# Substitutions in a minibinder against a Geomonas sulfate transporter

The target is a sulfate transporter from Geomonas, possibly just one domain of it.

Target sequence: MDELTIESWQDPAAPGALGMKLTGSVTIAQAAGLKDELVAALGKGKDLKLDVSQVSEIDLTGLQLLEATHRSATLAGKLFCLEIGGNRAYLDTVEAAGFRRHMGCKHDTKNTCIWVGGDY

Starting minibinder: GWRRLSRREVRRLARRLGDVEVEEAIELDDGRVLAAYRDDDGELRLASADSLEDISPEDARSLDLLN

Folding the sequences together gives this model.
């Protein structure tokens, strides 16, 4: 239980794009701090790529926070993308919690729904 | 570590937060309690307190990124 390390950077090749990498636990215990970092990241740029490939544990609150980030980015006209890297712990949790989608949301006009795809 | 709150503890917690739907609640090793719940407007909120007896909706913060 568990710690979360957050790394952030701007992509030199794409100055409006911010990268963020999560390592460790993304649970109810980390949710407040992670929300603050996500709000700050969305405020800095047009696009956010969130790398969850090194997340070792995620719970329902963590998934709901990712959904809130996706919704906020969509409403602000910004791109929010996940880099999953085949993370089994993450993918298994998404499937078990019922967040997985085989098709995009009916309102996803940009095919950016973070719950579509993945190698389950 | 941490432990999940029992059904009885979750019901008590829900009453203290205003008869809300508690989605997840845990107790940390030091006795602090965290609860994620939906308020009457459907907003996801996170409450924290030193103990279950101290929890209050006034100690909750929004987890929605549009607030």

All structures here are models, and every verdict of tighter, weaker or unchanged binding comes from computation rather than measurement.

## L46→F + L65→P

In the starting design, the first parent, binder strand residue L46 rests against target I28 and A32, while loop residue L65 touches target K35, L38, V39, A68 and T69. The variant is predicted to bind much more weakly and has no reliable bound structure. Phenylalanine may crowd its site, or proline may distort the loop.

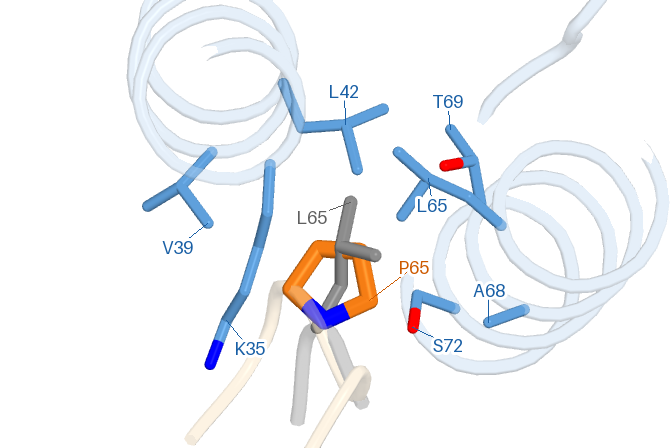
L65→P near target K35, V39 and A68, with the old side chain gray, the new one orange and target residues blue. Throughout, dashed lines are the polar contacts of just the one model drawn; the text goes by what most predictions agree on, which may be fewer bonds.

## E24→D + D64→E

Binder strand residue E24 touches target I28 and D59 and hydrogen-bonds to both the side chain and backbone of T61. The backbone of binder loop residue D64 bonds to target K35. Predicted binding is about the same, so the parent stays. The shorter D24 loses the T61 bonds, while the longer E64 gains a salt bridge to target R71; the two effects may cancel.

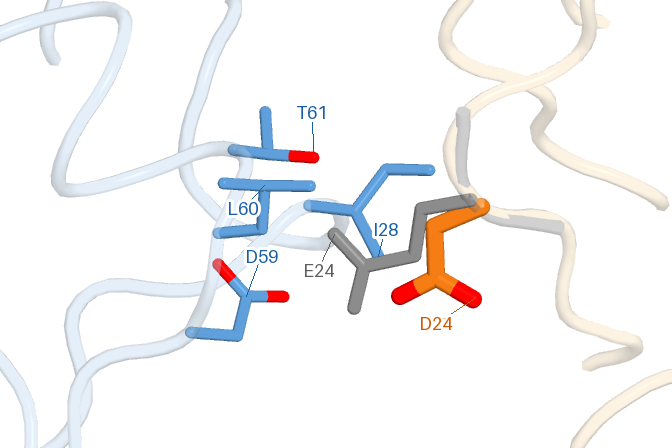
E24→D beside target I28, D59, L60 and T61.

## E24→H + S62→E

Histidine replaces the binder glutamate that bonds to target T61, and glutamate replaces a strand serine whose backbone bonds to target K35. Much weaker binding is predicted, with no dependable placement of the binder. The ring may be unable to reproduce the T61 bonds, though either substitution could be responsible.

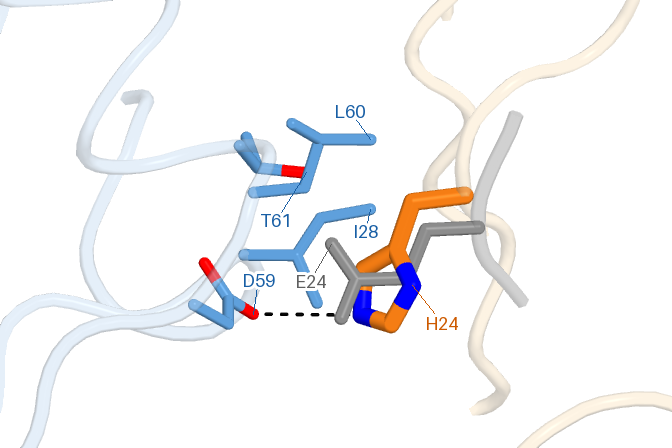
E24→H with target I28, D59, L60 and T61.

## E23→Y + I26→T + L34→S

On the binder's strands, E23 hydrogen-bonds to target Q64, I26 touches target I28, and L34 covers I28 and A29. This combination is expected to bind far more weakly, and its position on the target is uncertain. Shrinking two nonpolar side chains that share I28 is a plausible cause.

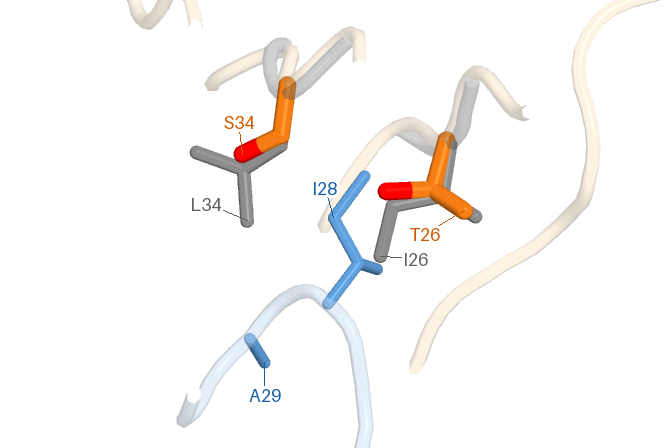
L34→S and I26→T, laid onto the parent's pose, near target I28 and A29.

## E24→A + L63→Q

Binder E24 supplies the hydrogen bonds to target T61, and loop residue L63 lies against target A31. Modelled binding is much weaker, and no convincing complex emerges. Alanine has no side-chain group to accept those bonds, and glutamine makes a nonpolar contact polar; both could contribute.

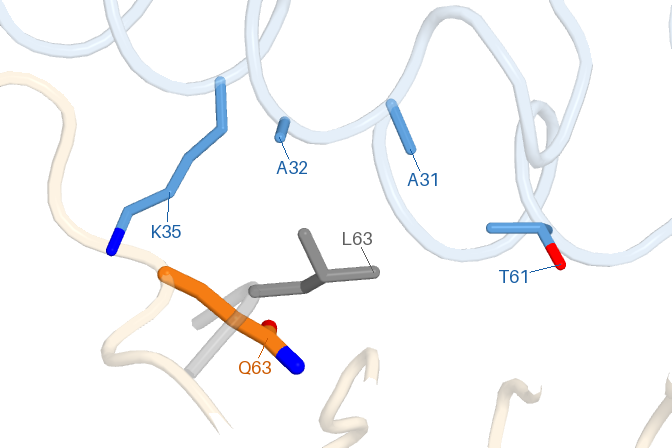
L63→Q, laid onto the parent's pose, near target A31, A32, K35 and T61.

## E23→Y + A36→M

Binder E23 bonds to target Q64, while the small strand residue A36 only grazes target I28 and T61. The variant is predicted to bind more tightly and becomes the parent.

Y23 and M36 both reach target L60, and M36 also lies against T61. Binder E24 gains contact with L60 too, although binder L63 leaves target A31. Covering a previously unused leucine with larger, hydrophobic side chains probably explains the gain, but the credit cannot be divided between them.

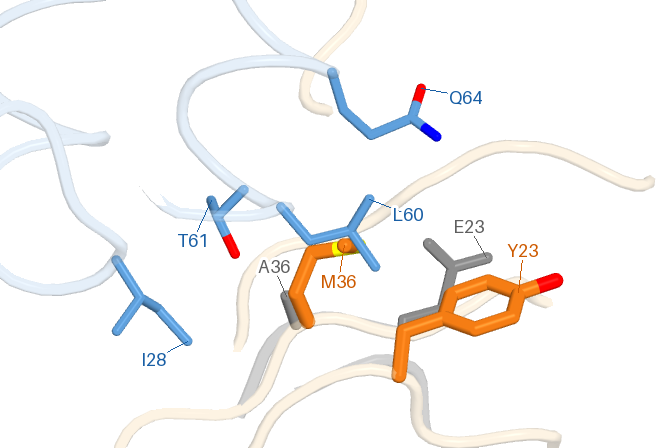
A36→M and E23→Y with target I28, L60, T61 and Q64.

## L34→S + M36→A + R61→E

Binder L34 covers target I28 and A29, and M36 covers L60 and T61. Binder strand residue R61 forms a salt bridge with target D36, close to the like-charged K35. The prediction is weaker binding.

S34 scarcely reaches I28, A36 touches I28 and T61 but misses L60, and E61 sets a negative charge beside target D36. Binder E24 also loses its T61 bonds. Reduced packing and charge repulsion may both count.

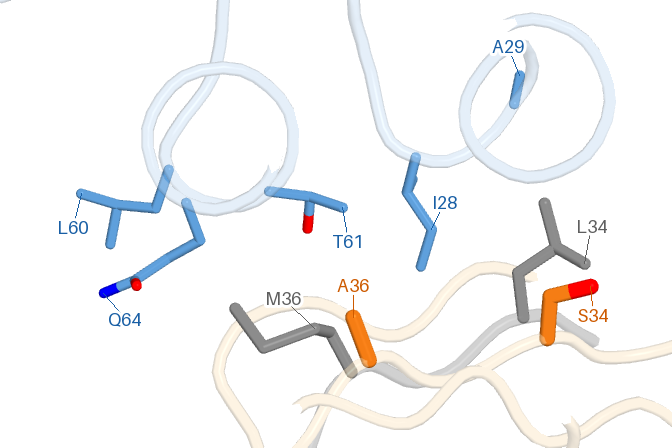
M36→A and L34→S near target I28, A29, L60 and T61.

## L34→F + R61→K + L65→E

These substitutions alter the binder's cover for target I28 and A29, its salt bridge to D36, and the leucine lying among L38, V39 and A68. The variant is predicted to bind far more weakly.

F34 retains I28 and K61 retains the salt bridge, but E65 makes only glancing contacts. Binder L66 moves onto target K35, L38 and V39 and leaves L75, while binder D64 loses its backbone bond. This rearrangement of the loop may be the main cost.

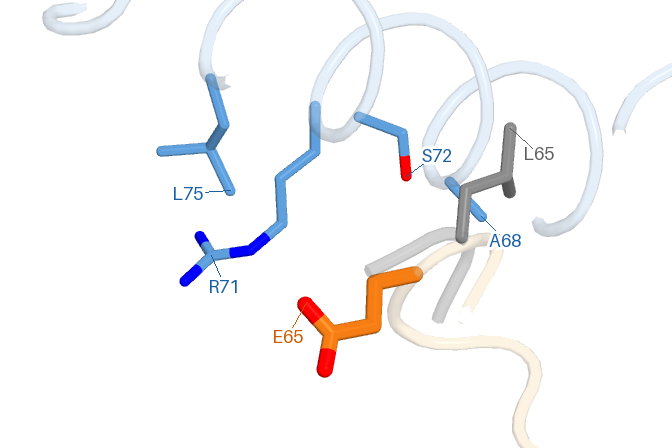
L65→E, with the parent laid onto the new pose, near target A68, R71, S72 and L75.

## E24→A + L34→A + L65→V

Three binder side chains shrink: E24, bonded to target T61; L34, over I28 and A29; and L65, against the L38 and V39 patch. Binding is expected to weaken.

A24 loses the T61 bonds and A34 keeps only I28. V65 leaves the patch, touching target R71 and bonding to K35 through its backbone. New contacts from binder I26 and L28 to target A29 apparently do not compensate.

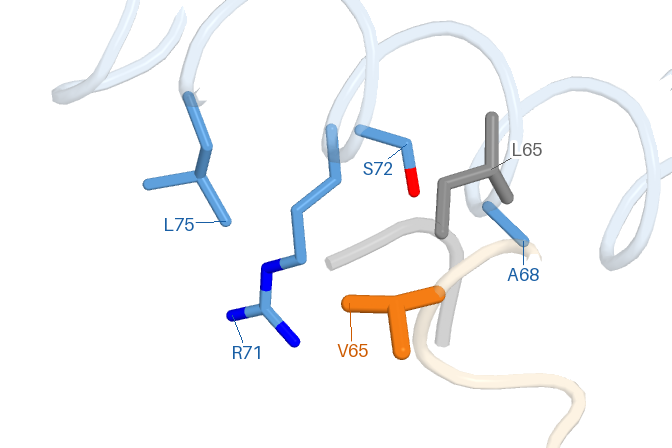
L65→V, with the parent laid onto the new pose, near target A68, R71 and L75.

## L28→Y + M36→H

Binder strand residue L28 has no steady contact with the target, whereas M36 lies against target L60 and T61. Tighter binding is predicted, and both substitutions pass into the new parent.

H36 touches target I28, T61 and Q64 and hydrogen-bonds to T61, while binder E24 gives up its own bonds there. Y28 merely brushes target M1 and A29, and binder R4 gains a salt bridge to target D59. Histidine, which can both pack and bond beside a threonine, is the likelier contributor, though it is not tested alone.

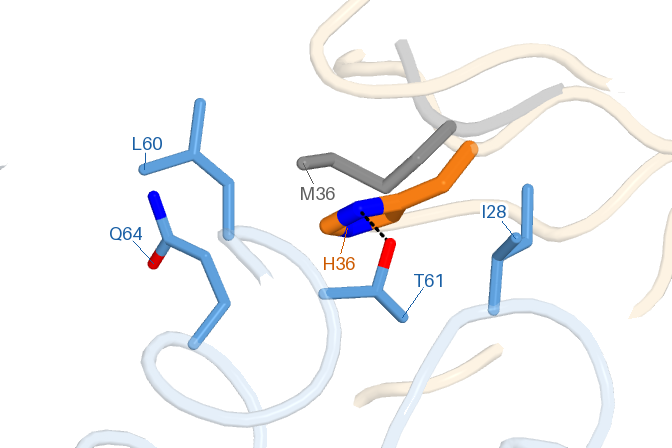
M36→H among target I28, L60, T61 and Q64.

## L44→W + D64→N + L65→R

Binder strand residue L44 touches target Q64. In the binder's loop, D64 now bonds to target K35 and pairs with R71, and L65 occupies the L38 and V39 patch. The model predicts much weaker binding.

The binder shifts on the target. W44 adds contact with target L60, but N64 loses both polar links, R65 touches only L75, and binder R4 parts from target D59. The loss probably reflects this combined displacement and cannot be assigned to one residue.

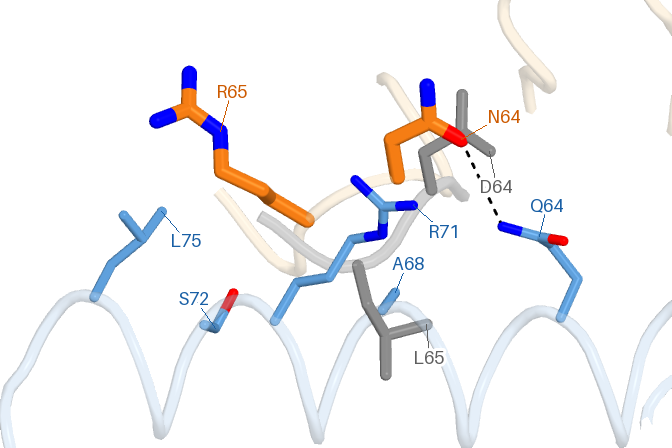
L65→R and D64→N, with the parent laid onto the new pose, near target Q64, A68, R71 and L75.

## Y23→T + E24→Q + L65→M

Binder Y23 covers target L60 and Q64, E24 bonds to the backbone of L60, and L65 sits against L38 and V39. This variant is predicted to bind much more weakly, with no trustworthy pose. Two substitutions look conservative, but removing the tyrosine ring while altering its neighbor may undo the contacts around target L60.

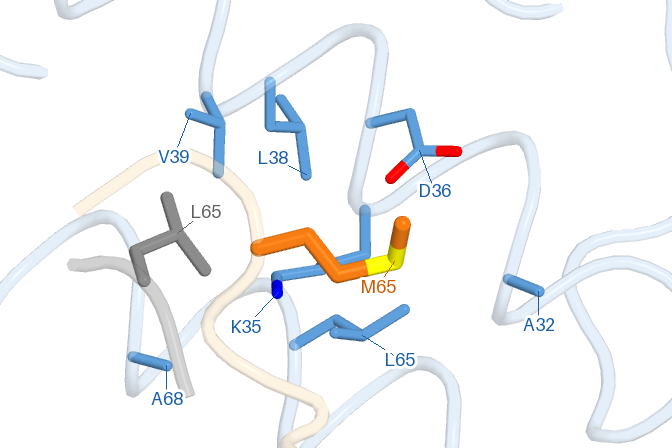
L65→M, laid onto the parent's pose, near target K35, L38, V39 and A68.

## E24→R + R61→W

Binder E24 lies against target I28, D59 and L60, and binder R61 pairs with target D36. Predicted binding falls sharply, and the complex cannot be modelled with confidence. Arginine might seem a natural partner for target D59, but it may be too bulky here and cannot accept a backbone hydrogen bond as glutamate does. The tryptophan's share is unknown.

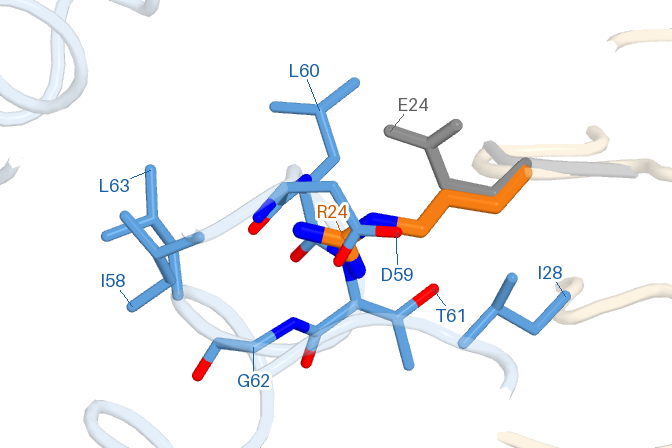
E24→R, laid onto the parent's pose, near target I28, D59, L60 and T61.

## H36→A + L44→W + D64→N

Binder H36 hydrogen-bonds to target T61, L44 touches target Q64, and D64 links to K35 and R71. The variant is expected to bind more weakly.

A36 loses the hydrogen bond and its contact with Q64, and neutral N64 keeps the K35 bond but loses the salt bridge. W44 bonds to Q64 and binder E24 regains T61, yet these gains seem too small to cover the losses.

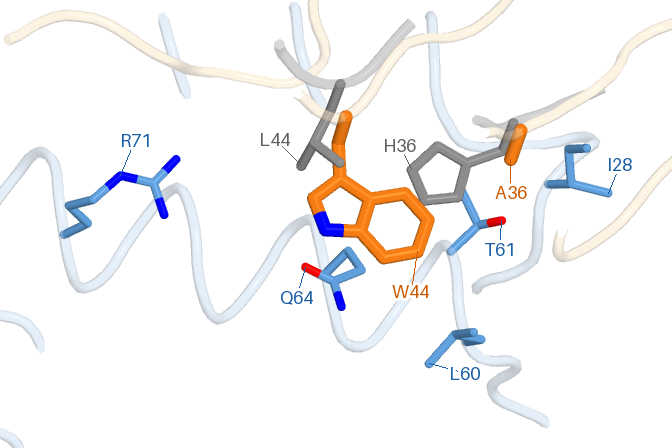
H36→A and L44→W with target I28, T61, Q64 and R71.

## L34→D + R61→W + L65→R

Binder L34 now touches just target I28, R61 sits between target K35 and D36, and L65 fills the L38 and V39 patch. The combination is predicted to bind more tightly and is carried forward as the parent.

W61 spreads over target A31, A32, K35 and L65, and D34 still touches I28. R65 lies along target R71 and L75, leaving binder L66 to occupy the patch. Binder E24 recovers its T61 bonds, although R4 loses its salt bridge.

The likely gain is a broad aromatic contact, with the hydrophobic patch still filled. W61 and R65 each appeared earlier in a much weaker predicted binder, so their value seems to depend on the accompanying substitutions.

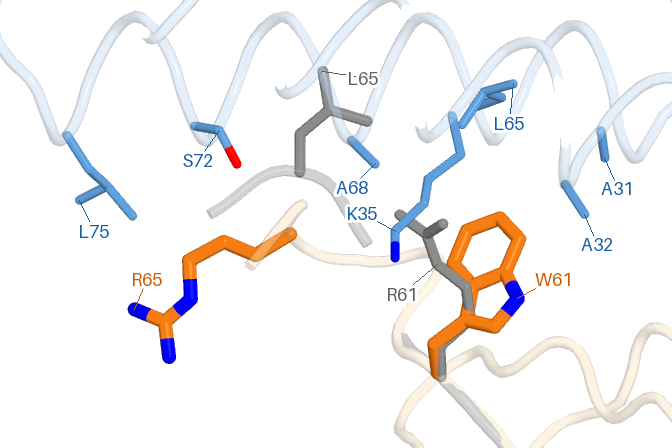
L65→R and R61→W, with the parent laid onto the new pose, near target A31, A32, K35, L65 and L75.

## L46→Q + R65→H + L66→F

Binder L46 now only skims target I28, A31 and T61. R65 touches target R71 and L75, and L66 lies among L38, V39, A68 and T69. Little change in binding is predicted, and the parent is retained.

Q46 bonds to the backbone of target I28, and F66 extends across the patch to K35 and L42, but H65 makes almost no contact. Gains and losses may balance.

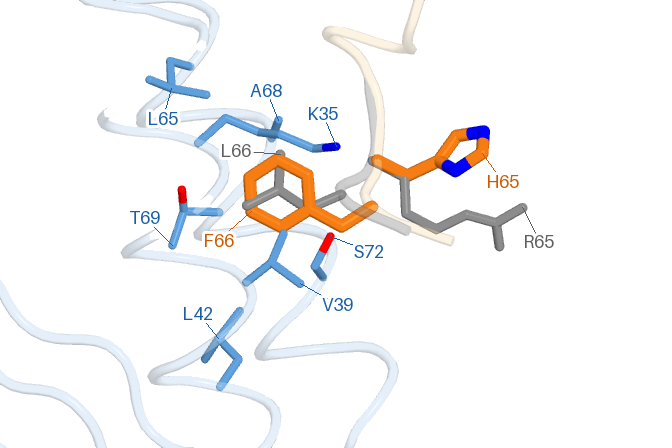
L66→F and R65→H near target K35, V39, L42, A68 and S72.

## E24→F + L63→A + N67→Q

Binder E24 bonds to target T61, L63 now lies against target Q64 and L65, and terminal N67 hardly touches V39. Far weaker binding is predicted, without a credible bound structure. Phenylalanine cannot make the T61 bonds and alanine offers little packing surface, so these two probably matter more than the terminal substitution.

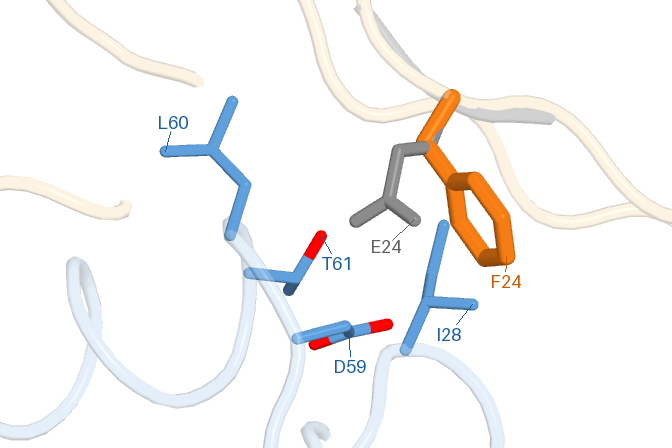
E24→F, laid onto the parent's pose, near target I28, D59, L60 and T61.

## E24→I + L63→M + D64→R

The binder residues replaced are E24, bonded to target T61; L63, against target Q64 and L65; and D64, now only loosely near R71. The variant is predicted to bind much more weakly, and its pose is unreliable. Isoleucine removes the hydrogen-bond acceptor, and arginine may be repelled by target R71.

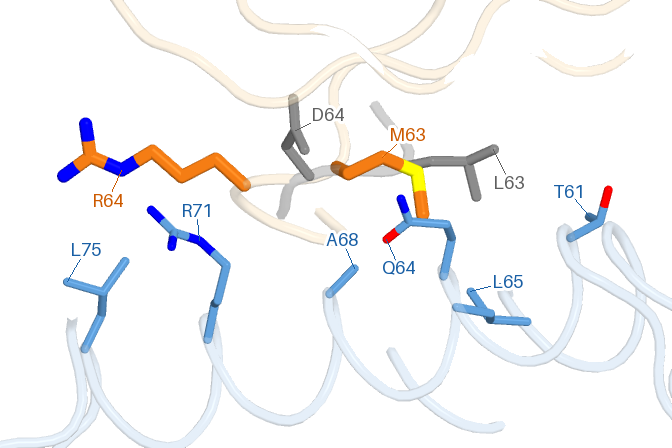
L63→M and D64→R near target Q64, L65, A68 and R71.

## E24→D + L46→I + W61→N

Binder E24 reaches target T61, L46 makes only light contacts, and W61 covers target A31, A32, K35 and L65. Weaker binding is the computed result.

D24 again loses the T61 bonds, I46 remains peripheral, and N61 barely reaches K35. Binder R65 also leaves target L75. Since D24 was tolerated in an earlier pairing, loss of the tryptophan's surface is a plausible main cause.

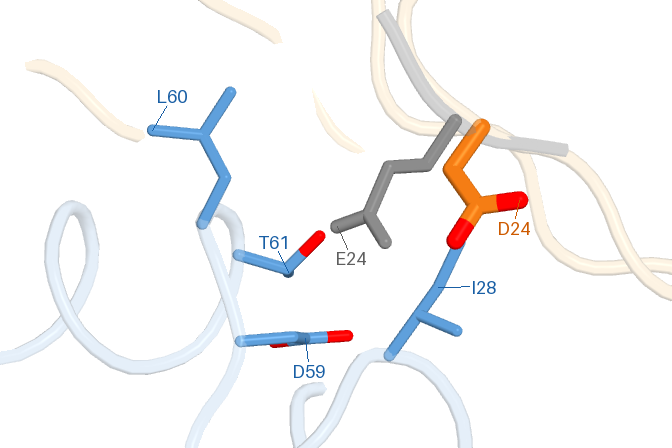
E24→D near target I28, D59, L60 and T61.

## The best design

The best design carries E23→Y + L28→Y + L34→D + A36→H + R61→W + L65→R. It is predicted to bind much more tightly than the starting minibinder, and its interface is modelled with confidence.

Final sequence: GWRRLSRREVRRLARRLGDVEVYEAIEYDDGRVDAHYRDDDGELRLASADSLEDISPEDAWSLDRLN

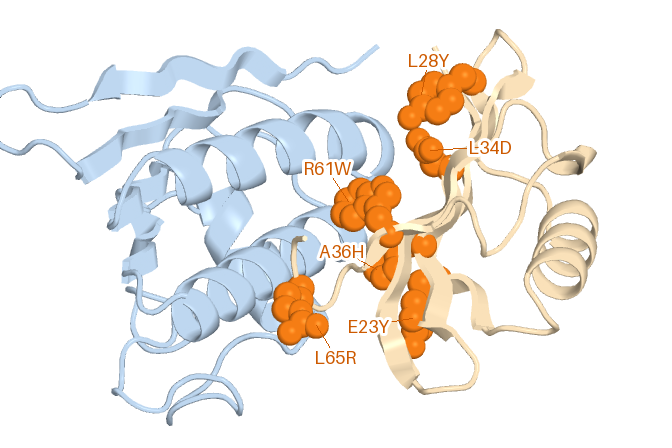
The whole final complex, with the target pale blue, the binder pale orange and side chains that differ from the start as orange spheres.

## What this target wants from a binder

Around target D59, L60, T61 and Q64, the predictions favor side chains that combine packing with hydrogen bonding: binder tyrosine at 23, glutamate at 24 and histidine at 36, with L44 against Q64. Despite the nearby negative charge of D59, no variant that replaces E24 improves predicted binding, and only one, with aspartate, preserves it.

Target I28 and A29 are covered by binder W2, I26 and Y28 between them, and position 34 can be polar in that setting. The surface formed by target A31, A32, K35 and L65 appears to suit a large aromatic residue at binder position 61, with L63 alongside.

The patch at target L38, V39, A68 and T69 favors a hydrophobic loop residue, supplied first by binder L65 and later by L66, where phenylalanine also seems to fit.

The predictions argue against bulky, nonpolar or positive replacements at binder position 24, shrinking positions 23, 36 or 61, and placing like charges beside target D36 or R71. Because every variant combines substitutions, these preferences are inferences that depend on the surrounding sequence.